The target is a DNA repair protein.

Target sequence: MKNLMEYKGYLGSVEYSEEDDCLLGKIQGIRSLISYEGQTVQELKNDFHAAVDEYLEHCDEVKKEPEKPFKGGFNVRINPELHRAAYVFAQQHETSLNNFVAEAIEEKIKKEKKSA

Starting binder sequence: SNVPYFIAVFLGIVALRLKEIRKGVEEGLSEKETLKKANKVFDKEFAKFEEEVREEYKDDEDVTDDDLDLLFFNLSFAAKRGGIKVARKLKAAR

Structure prediction before any mutation:
């Protein structure tokens, strides 16, 4: 879970596959399925970089805009009462629900980073 | 359902691409030249496959064009990336 590699703005997971007796990974945060593998950490990193480069090249070849992970939009489902309360507080503070939620997420992350 | 048929057709196209890769390596072509030739053959057959799949699901309200675009991208990328690894293994064995 906390073993993420980063290359050219893409995040890649790392896990061990007992079935295949190798390290495996997948690019996170995009719809496309892009995986990589290696017998060593270095081989895995090299294959991750290659996978990203090949993805970008393939996108260019097929005239597709590369997906960018984490564009800032996502769907959440929260308790209806909490939803109403957030909307009311945002209105009372002359801000949008979206802006209120964005600030709350930022504050939560900052708080958790200080506690780590 | 025609899913087993389409799987067989796709695997046949992958096998055809691998045959072209093996041929290029045997002829002493560079990796770039080998993959370029193999991709030309692959792209031609894959376009026919795409057309056939789109026709099969044209009236299926649960399958969007975006869903098919993602499917075709994933299939073609996986096939081409796998072929790169095969080409390198074949050249290393020489």
């Amino acid at each position: 879970m906390k073993n993420l590699m980063e290359y050219k703005g893409y995040l890649g997971s790392v896990e061990y596959s007992e079935e295949d007796d190798c390290l495996l990974g997948k690019i996170q945060g995009i719809r496309s399925l892009i995986s990589y593998e290696g017998q060593t950490v270095q081989e895995l990193k090299n294959d991750f970089h290659a996978a990203v480069d090949e993805y970008l090249e393939h996108c260019d070849e097929v005239k597709k805009e590369p997906e960018k992970p984490f564009k800032g939009g996502f769907n959440v489902r929260i308790n209806p009462e909490l939803h109403r309360a957030a909307y009311v507080f945002a209105q009372q503070h002359e801000t949008s629900l979206n802006n209120f939620v964005a600030e709350a997420i930022e504050e939560k992350i900052k708080k958790e980073k200080k506690s780590a | 359902s025609n899913v087993p048929y389409f799987i067989a057709v796709f695997l046949g196209i992958v096998a055809l691409r691998l045959k072209e890769i093996r041929k290029g390596v045997e002829e002493g072509l560079s990796e770039k030249e080998t993959l370029k030739k193999a991709n030309k053959v692959f792209d031609k057959e894959f376009a026919k496959f795409e057309e056939e799949v789109r026709e099969e699901y044209k009236d299926d309200e649960d399958v969007t064009d975006d869903d098919l675009d993602l499917l075709f991208f994933n299939l073609s990328f996986a096939a081409k990336r796998g072929g790169i690894k095969v080409a390198r293994k074949l050249k290393a064995a020489r």

The structures and binding effects described here, however plausible, are computed predictions rather than measurements.

The first trial puts asparagine in place of Ser76 and lysine in place of Ile84, both on the binder's third helix. Ser76 hydrogen-bonds to the target's His58, and Ile84 rests against its Glu54. After these mutations, the binder is predicted to show about the same affinity as the incumbent, the best design so far. Lys84 forms a salt bridge with Glu54, but Asn76 only grazes His58, and the binder's Phe73 and Lys80 lose touch with the target's Val62 and His58, respectively. Gain and loss may cancel. The starting design stays.

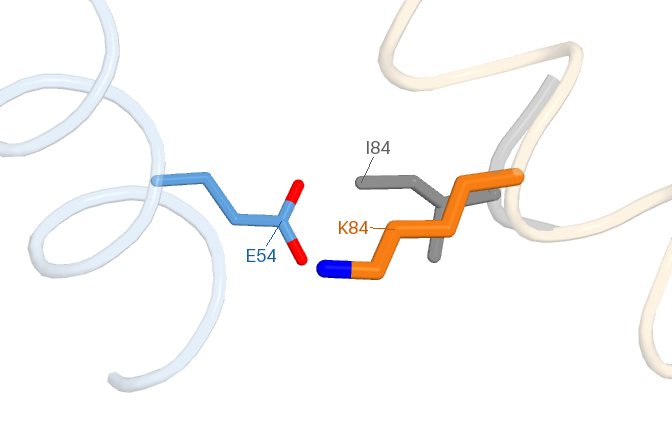
Lysine in place of Ile84 beside Glu54, with the old side chain gray, the new one orange and the target blue. Only one of the repeated predictions is pictured each time, with dashes for its possible hydrogen bonds; the text follows the consensus of the predictions, so the two can differ.

The next trial has serine in place of Asp67, which brushes the target's Arg31, and tyrosine in place of Phe77, which lies against its Ile34, Glu54, Tyr55 and His58. This variant is predicted to bind about as strongly as the incumbent. Ser67 makes no lasting contact, while Tyr77 keeps the ring's neighbors and adds a hydrogen bond to the backbone of the target's Ala51. The site evidently has room for a hydroxyl, but neither mutation is kept.

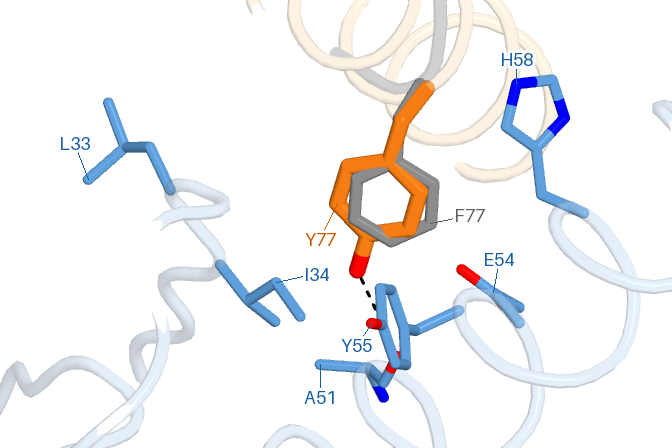
Tyrosine in place of Phe77, with the target's Ile34, Ala51, Glu54, Tyr55 and His58.

Glutamine now goes in place of Asp66, tyrosine in place of both Arg81 and Ile84, and glutamate in place of Lys85. Asp66 pairs with the target's Arg31, and Ile84 touches its Glu54. Arg81 forms salt bridges with the target's Asp47 and Glu54, touches Ala51 and hydrogen-bonds to the Ser35 backbone, while Lys85 pairs with its Glu37 and Asp47. Here the mutations sharply lower predicted binding, and no reliable complex emerges. Removing positive charge from an acidic patch, and adding a negative one, probably contributes.

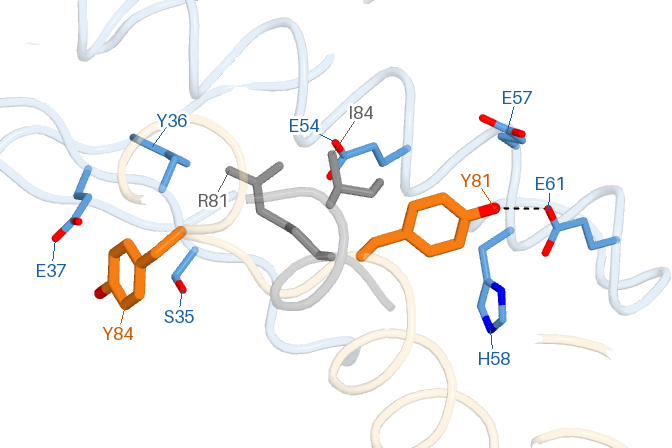
Tyrosines in place of Arg81 and Ile84, near the target's Ser35, Glu37, Glu54 and Glu57.

Another trial combines glutamate in place of Leu70, serine in place of Phe73, glutamine in place of Ser76 and tyrosine in place of Arg81. Leu70 leans on the target's Arg31, and Phe73 nestles among its Ser32, Tyr55, His58, Cys59, Val62 and Lys64. Ser76 bonds to the target's His58, and Arg81 to its acids. The predicted effect on binding is strongly negative, with the binder's placement left uncertain. Serine cannot fill the space of a phenyl ring, though any of the mutations may share the blame.

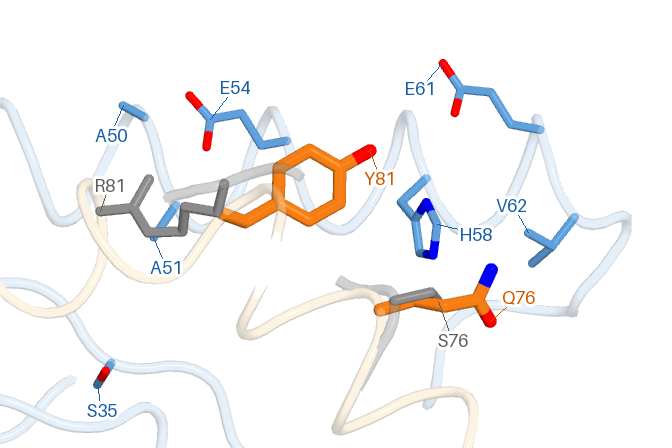
Tyrosine in place of Arg81 and glutamine in place of Ser76, overlaid on the earlier pose near the target's Glu54 and His58.

Next come glutamine in place of Phe73, histidine in place of Asn74, valine in place of Phe77 and lysine in place of Arg81. The rings flank the target's Tyr55 and His58, Asn74 hydrogen-bonds to its Leu33 backbone, and Arg81 bridges its Asp47 and Glu54. These mutations are expected to render the binder far less potent at binding than the incumbent. No trustworthy arrangement is found. Lysine preserves the charge, which apparently is not enough when both rings and the asparagine are gone.

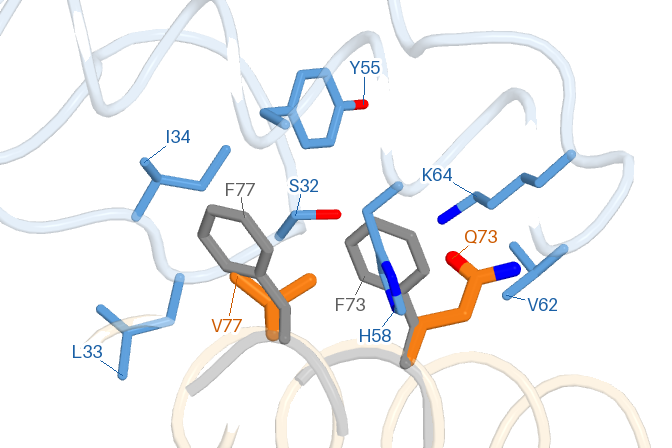
Glutamine in place of Phe73 and valine in place of Phe77, overlaid on the earlier pose by the target's Ile34, Tyr55 and His58.

The following trial sets leucine in place of Phe77, proline in place of Lys80, phenylalanine in place of Ile84 and lysine in place of Arg88. Phe77 and Lys80 both meet the target's His58, Ile84 meets its Glu54, and Arg88 just reaches that same acid. For this set, predicted binding goes down steeply, and the complex cannot be modelled with assurance. Proline lacks the amide hydrogen that a helix needs, so it may distort the binding helix, although it is not tested alone.

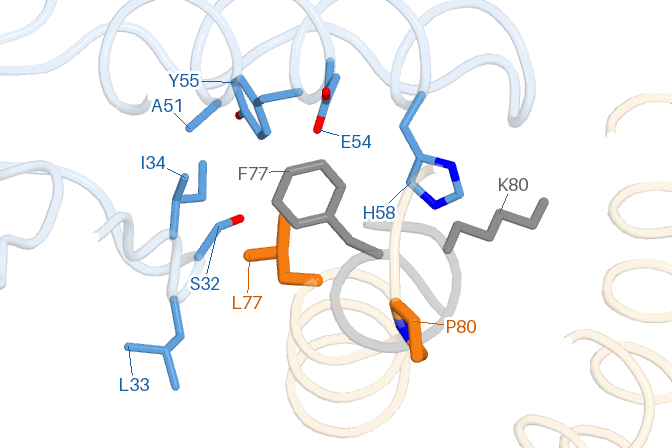
Leucine in place of Phe77 and proline in place of Lys80, overlaid on the earlier pose near the target's Ile34, Glu54 and His58.

Lysine is then tried in place of Leu70, tryptophan in place of Phe73, asparagine in place of Arg81 and tyrosine in place of Arg88. Leu70 adjoins the target's Arg31, Phe73 sits by its Tyr55 and Val62, Arg81 pairs with its Asp47 and Glu54, and Arg88 skims Glu54. After these mutations, the binder shows a large predicted loss in affinity and has no dependable position on the target. Charge repulsion at Arg31, crowding by tryptophan and the missing arginine salt bridges are all possible causes.

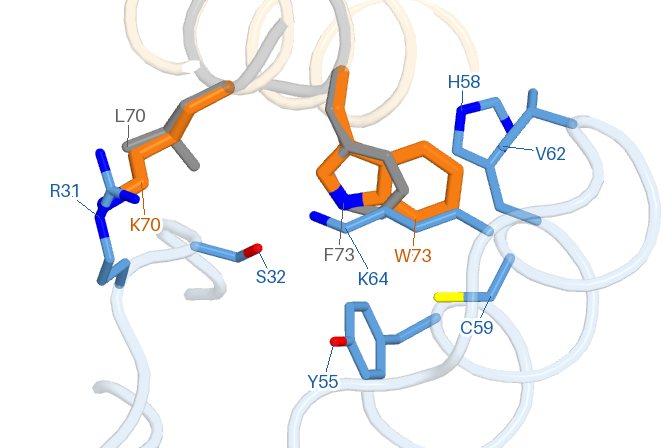
Tryptophan in place of Phe73 and lysine in place of Leu70, overlaid on the earlier pose by the target's Arg31, Tyr55 and Val62.

A further trial uses valine in place of Asp66, the partner of the target's Arg31, and leucine in place of Asn74, which bonds to the target's Leu33 backbone. The variant is predicted to bind far less strongly than the incumbent, and its docking is unresolved. Neither hydrocarbon side chain can form a salt bridge or hydrogen bond, so this end of the interface may depend on polar contacts.

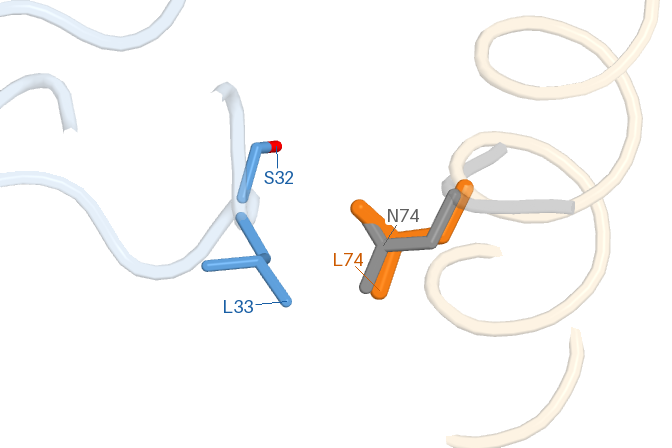
Leucine in place of Asn74, with the target's Ser32 and Leu33.

Isoleucine in place of Asn74 changes only the residue that bonds to the target's Leu33 backbone. Here the mutation lowers predicted binding. Ile74 touches the target's Ser32, but the hydrogen bond is gone. Nonpolar contact seems a poor substitute for satisfying an exposed backbone group, and the incumbent stands.

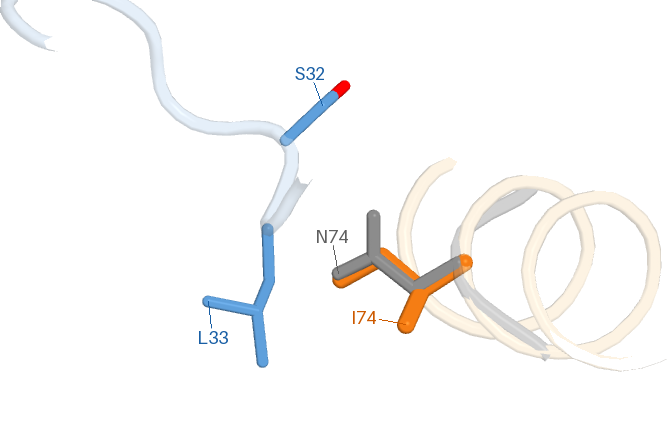
Isoleucine in place of Asn74, beside the target's Ser32 and Leu33.

Tyrosine in place of Arg81 is now tested alone, at the residue linking the target's Ser35, Asp47, Ala51 and Glu54. Its predicted effect on binding is negative. Tyr81 lies along the target's Asp47, Ala50, Ala51 and Glu54, hydrogen-bonding to Asp47 and to the backbone at Asp47 and Ala51. Well connected as it is, it forms no salt bridge, which suggests that charge matters more here than snug contact. Arginine stays.

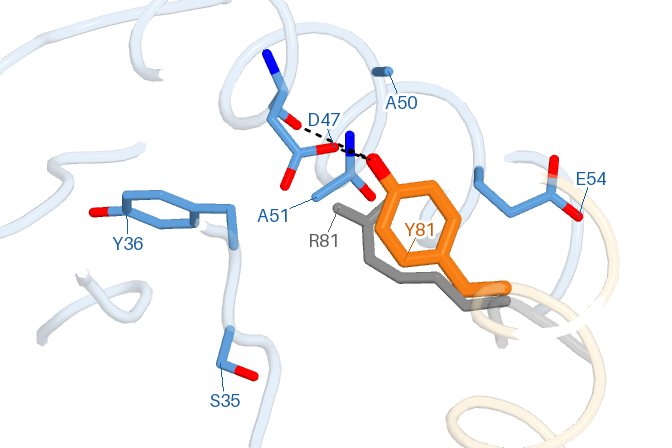
Tyrosine in place of Arg81, with the target's Asp47, Ala50, Ala51 and Glu54.

The next pair is aspartate in place of Asn74, at the target's Leu33 backbone, and arginine in place of Ile84, against the target's Glu54. These mutations are expected to make the binder more potent at binding than the incumbent. Asp74 retains the backbone bond and also touches and hydrogen-bonds to the target's Ser32, which the binder's Leu70 now reaches too. Arg84 still lies against Glu54 and forms salt bridges with the target's Glu57 and Glu61. These gains appear to outweigh the loss of the bonds from the binder's Arg81 to Ser35 and from its Lys85 to Glu37. The credit cannot be divided, and both mutations enter the new incumbent.

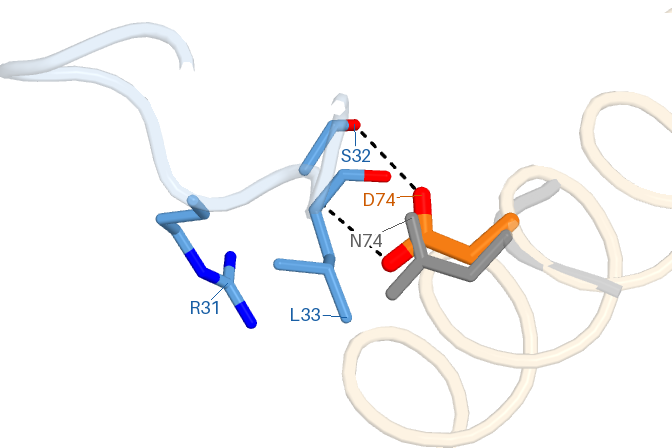
Aspartate in place of Asn74, with the target's Arg31, Ser32 and Leu33.

On that background go asparagine in place of Asp43, glutamate in place of Asp69, tyrosine in place of Phe77 and isoleucine in place of Val86. Asp43 is on the second helix, the others on the third. Only Phe77 steadily touches the target, at Ile34, Glu54, Tyr55 and His58. For this combination, predicted binding goes up. Tyr77 preserves those contacts and adds hydrogen bonds to the Ala51 backbone and, through main-chain atoms, to His58; the other new residues stay clear of the target. Tyrosine is a tempting explanation, but it brought no net gain alongside Ser67 earlier, and indirect effects may count. All four mutations are carried forward.

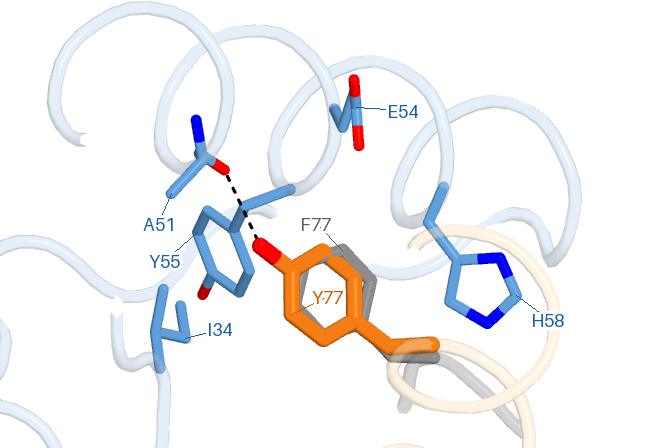
Tyrosine in place of Phe77, among the target's Ile34, Ala51, Glu54, Tyr55 and His58.

Lysine then goes in place of Arg88, which in the incumbent forms a salt bridge with the target's Glu54. After this mutation, the binder shows roughly equal predicted affinity. Lys88 has no persistent contact, so the bridge seems dispensable, perhaps because the binder's Arg81 already pairs with Glu54. Arg88 is retained.

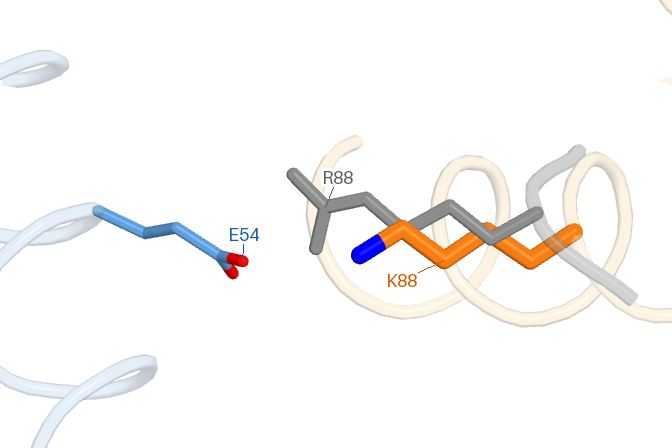
Lysine in place of Arg88, with the target's Glu54.

The next trial has histidine in place of Arg81, which touches the target's Ala51 and pairs with Asp47 and Glu54, and tyrosine in place of Lys85, which also pairs with Asp47. This variant is predicted to bind much less strongly than the incumbent. The binder shifts, bringing His81 against the target's Glu54 and His58, and Tyr85 against its Leu33. The binder's Tyr77 loses its bond to Ala51, Lys80 leaves His58, and Arg84 no longer rests on Glu54. The lost salt bridges probably held the helix in register.

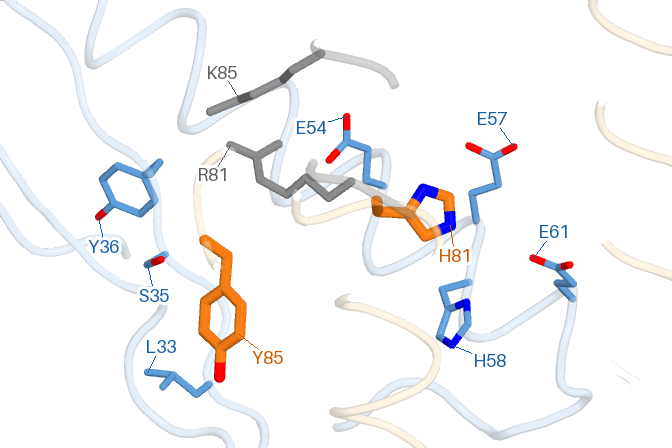
Histidine in place of Arg81 and tyrosine in place of Lys85, with the target's Leu33, Glu54 and His58.

Isoleucine in place of Tyr77 exchanges the ring that spans the target's Ile34, Ala51, Glu54, Tyr55 and His58. Here the mutation reduces predicted binding. Ile77 reaches only Tyr55 and His58, and the binder's Ser76 and Lys80 both let go of His58, although its Arg81 settles against Glu54. A short, branched side chain apparently cannot fill this site or keep its neighbors seated. Tyrosine stays.

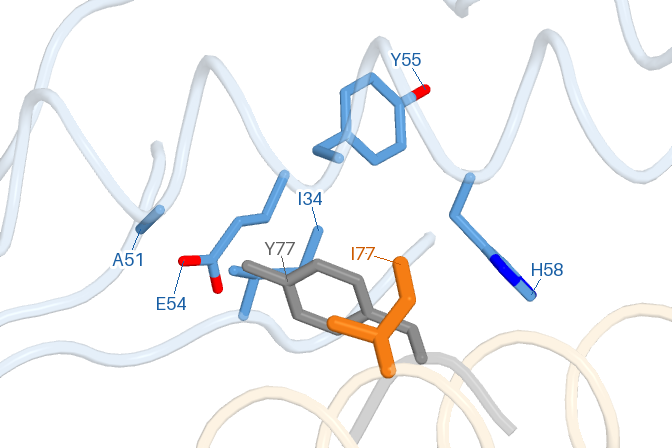
Isoleucine in place of Tyr77, with the target's Ile34, Ala51, Glu54, Tyr55 and His58.

Serine in place of Arg17 alters a residue on the binder's first helix that has no regular contact with the target. The predicted effect on binding is positive. Ser17 makes no such contact either, so the contacts do not explain the gain. The variant becomes the incumbent.

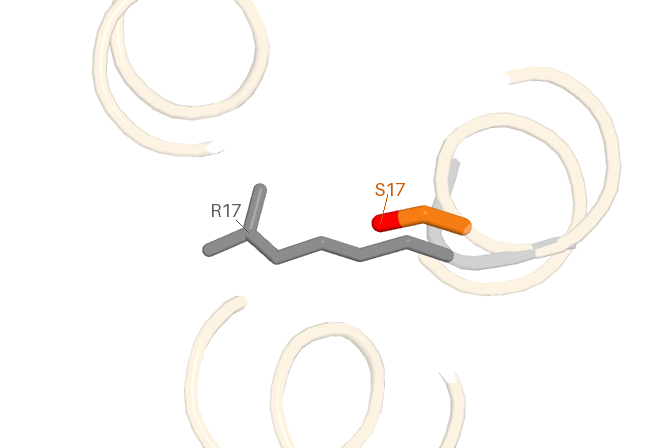
Serine in place of Arg17, with no target residue near enough to draw.

Isoleucine is next put in place of Arg81, beside the target's Asp47, Ala51 and Glu54. The mutation is expected to leave the binder far less potent at binding than the incumbent, and no convincing complex forms. Isoleucine offers the acids neither charge nor hydrogen bonds, whereas tyrosine, which cost less on the starting design, could at least supply the latter.

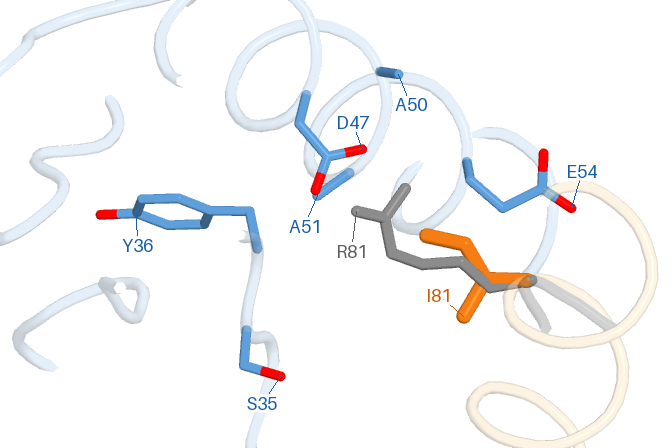
Isoleucine in place of Arg81, near the target's Asp47, Ala51 and Glu54.

Another trial joins aspartate in place of Tyr77, the ring between the target's Ile34 and His58, with leucine in place of Arg81, the partner of its Asp47 and Glu54. For this pair, predicted binding falls steeply, and the binder cannot be reliably placed. Aspartate brings negative charge near Glu54 just as leucine removes positive charge, so both plausibly do harm. Neither is kept.

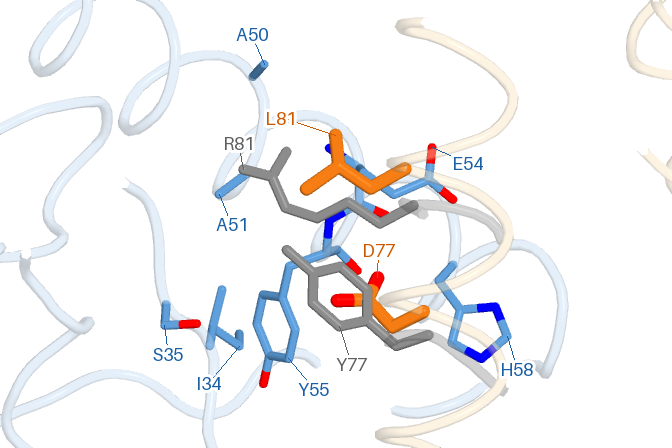
Aspartate in place of Tyr77 and leucine in place of Arg81, with the target's Ile34, Ala51, Glu54 and Tyr55.

The best design overall carries Ser17, Asn43, Glu69, Asp74, Tyr77, Arg84 and Ile86. It is predicted to bind far better than the starting design, with a confidently modelled interface.

Final binder sequence: SNVPYFIAVFLGIVALSLKEIRKGVEEGLSEKETLKKANKVFNKEFAKFEEEVREEYKDDEDVTDDDLELLFFDLSYAAKRGGRKIARKLKAAR

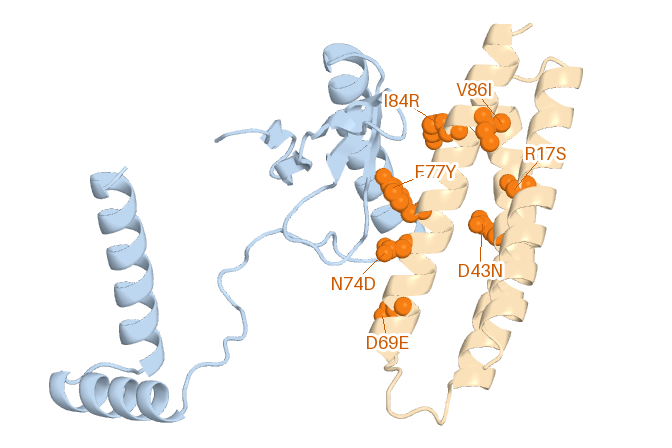
The final complex, with the target pale blue, the binder pale orange and the side chains that differ from the start as orange spheres.

Against this target, the predictions favor an unbroken helix with an aromatic center, polar contacts at one end and positive charge at the other. At the center, binder position 77 suits tyrosine or phenylalanine, spanning the target's Ile34, Glu54, Tyr55 and His58. Phe73 fills the adjoining site by Tyr55, Cys59 and Val62, though it is never changed alone, and Ser76 and Lys80 flank the target's His58. Toward the target's loop, position 74 favors aspartate or asparagine to bond with the Leu33 backbone, while Leu70 rests on Arg31 and Ser32.

The clearest preference is for arginine at binder position 81, facing the target's Asp47 and Glu54. Lys85 and Arg84 support it, pairing in the final model with Asp47 and Glu54, respectively, while Lys80 reaches the target's Glu61. The salt bridge from position 88 appears optional. The predictions argue against hydrocarbon side chains at 74, small ones at 77 and uncharged ones at 81, and, less directly, against proline in the helix or negative charge facing the target's acidic patch.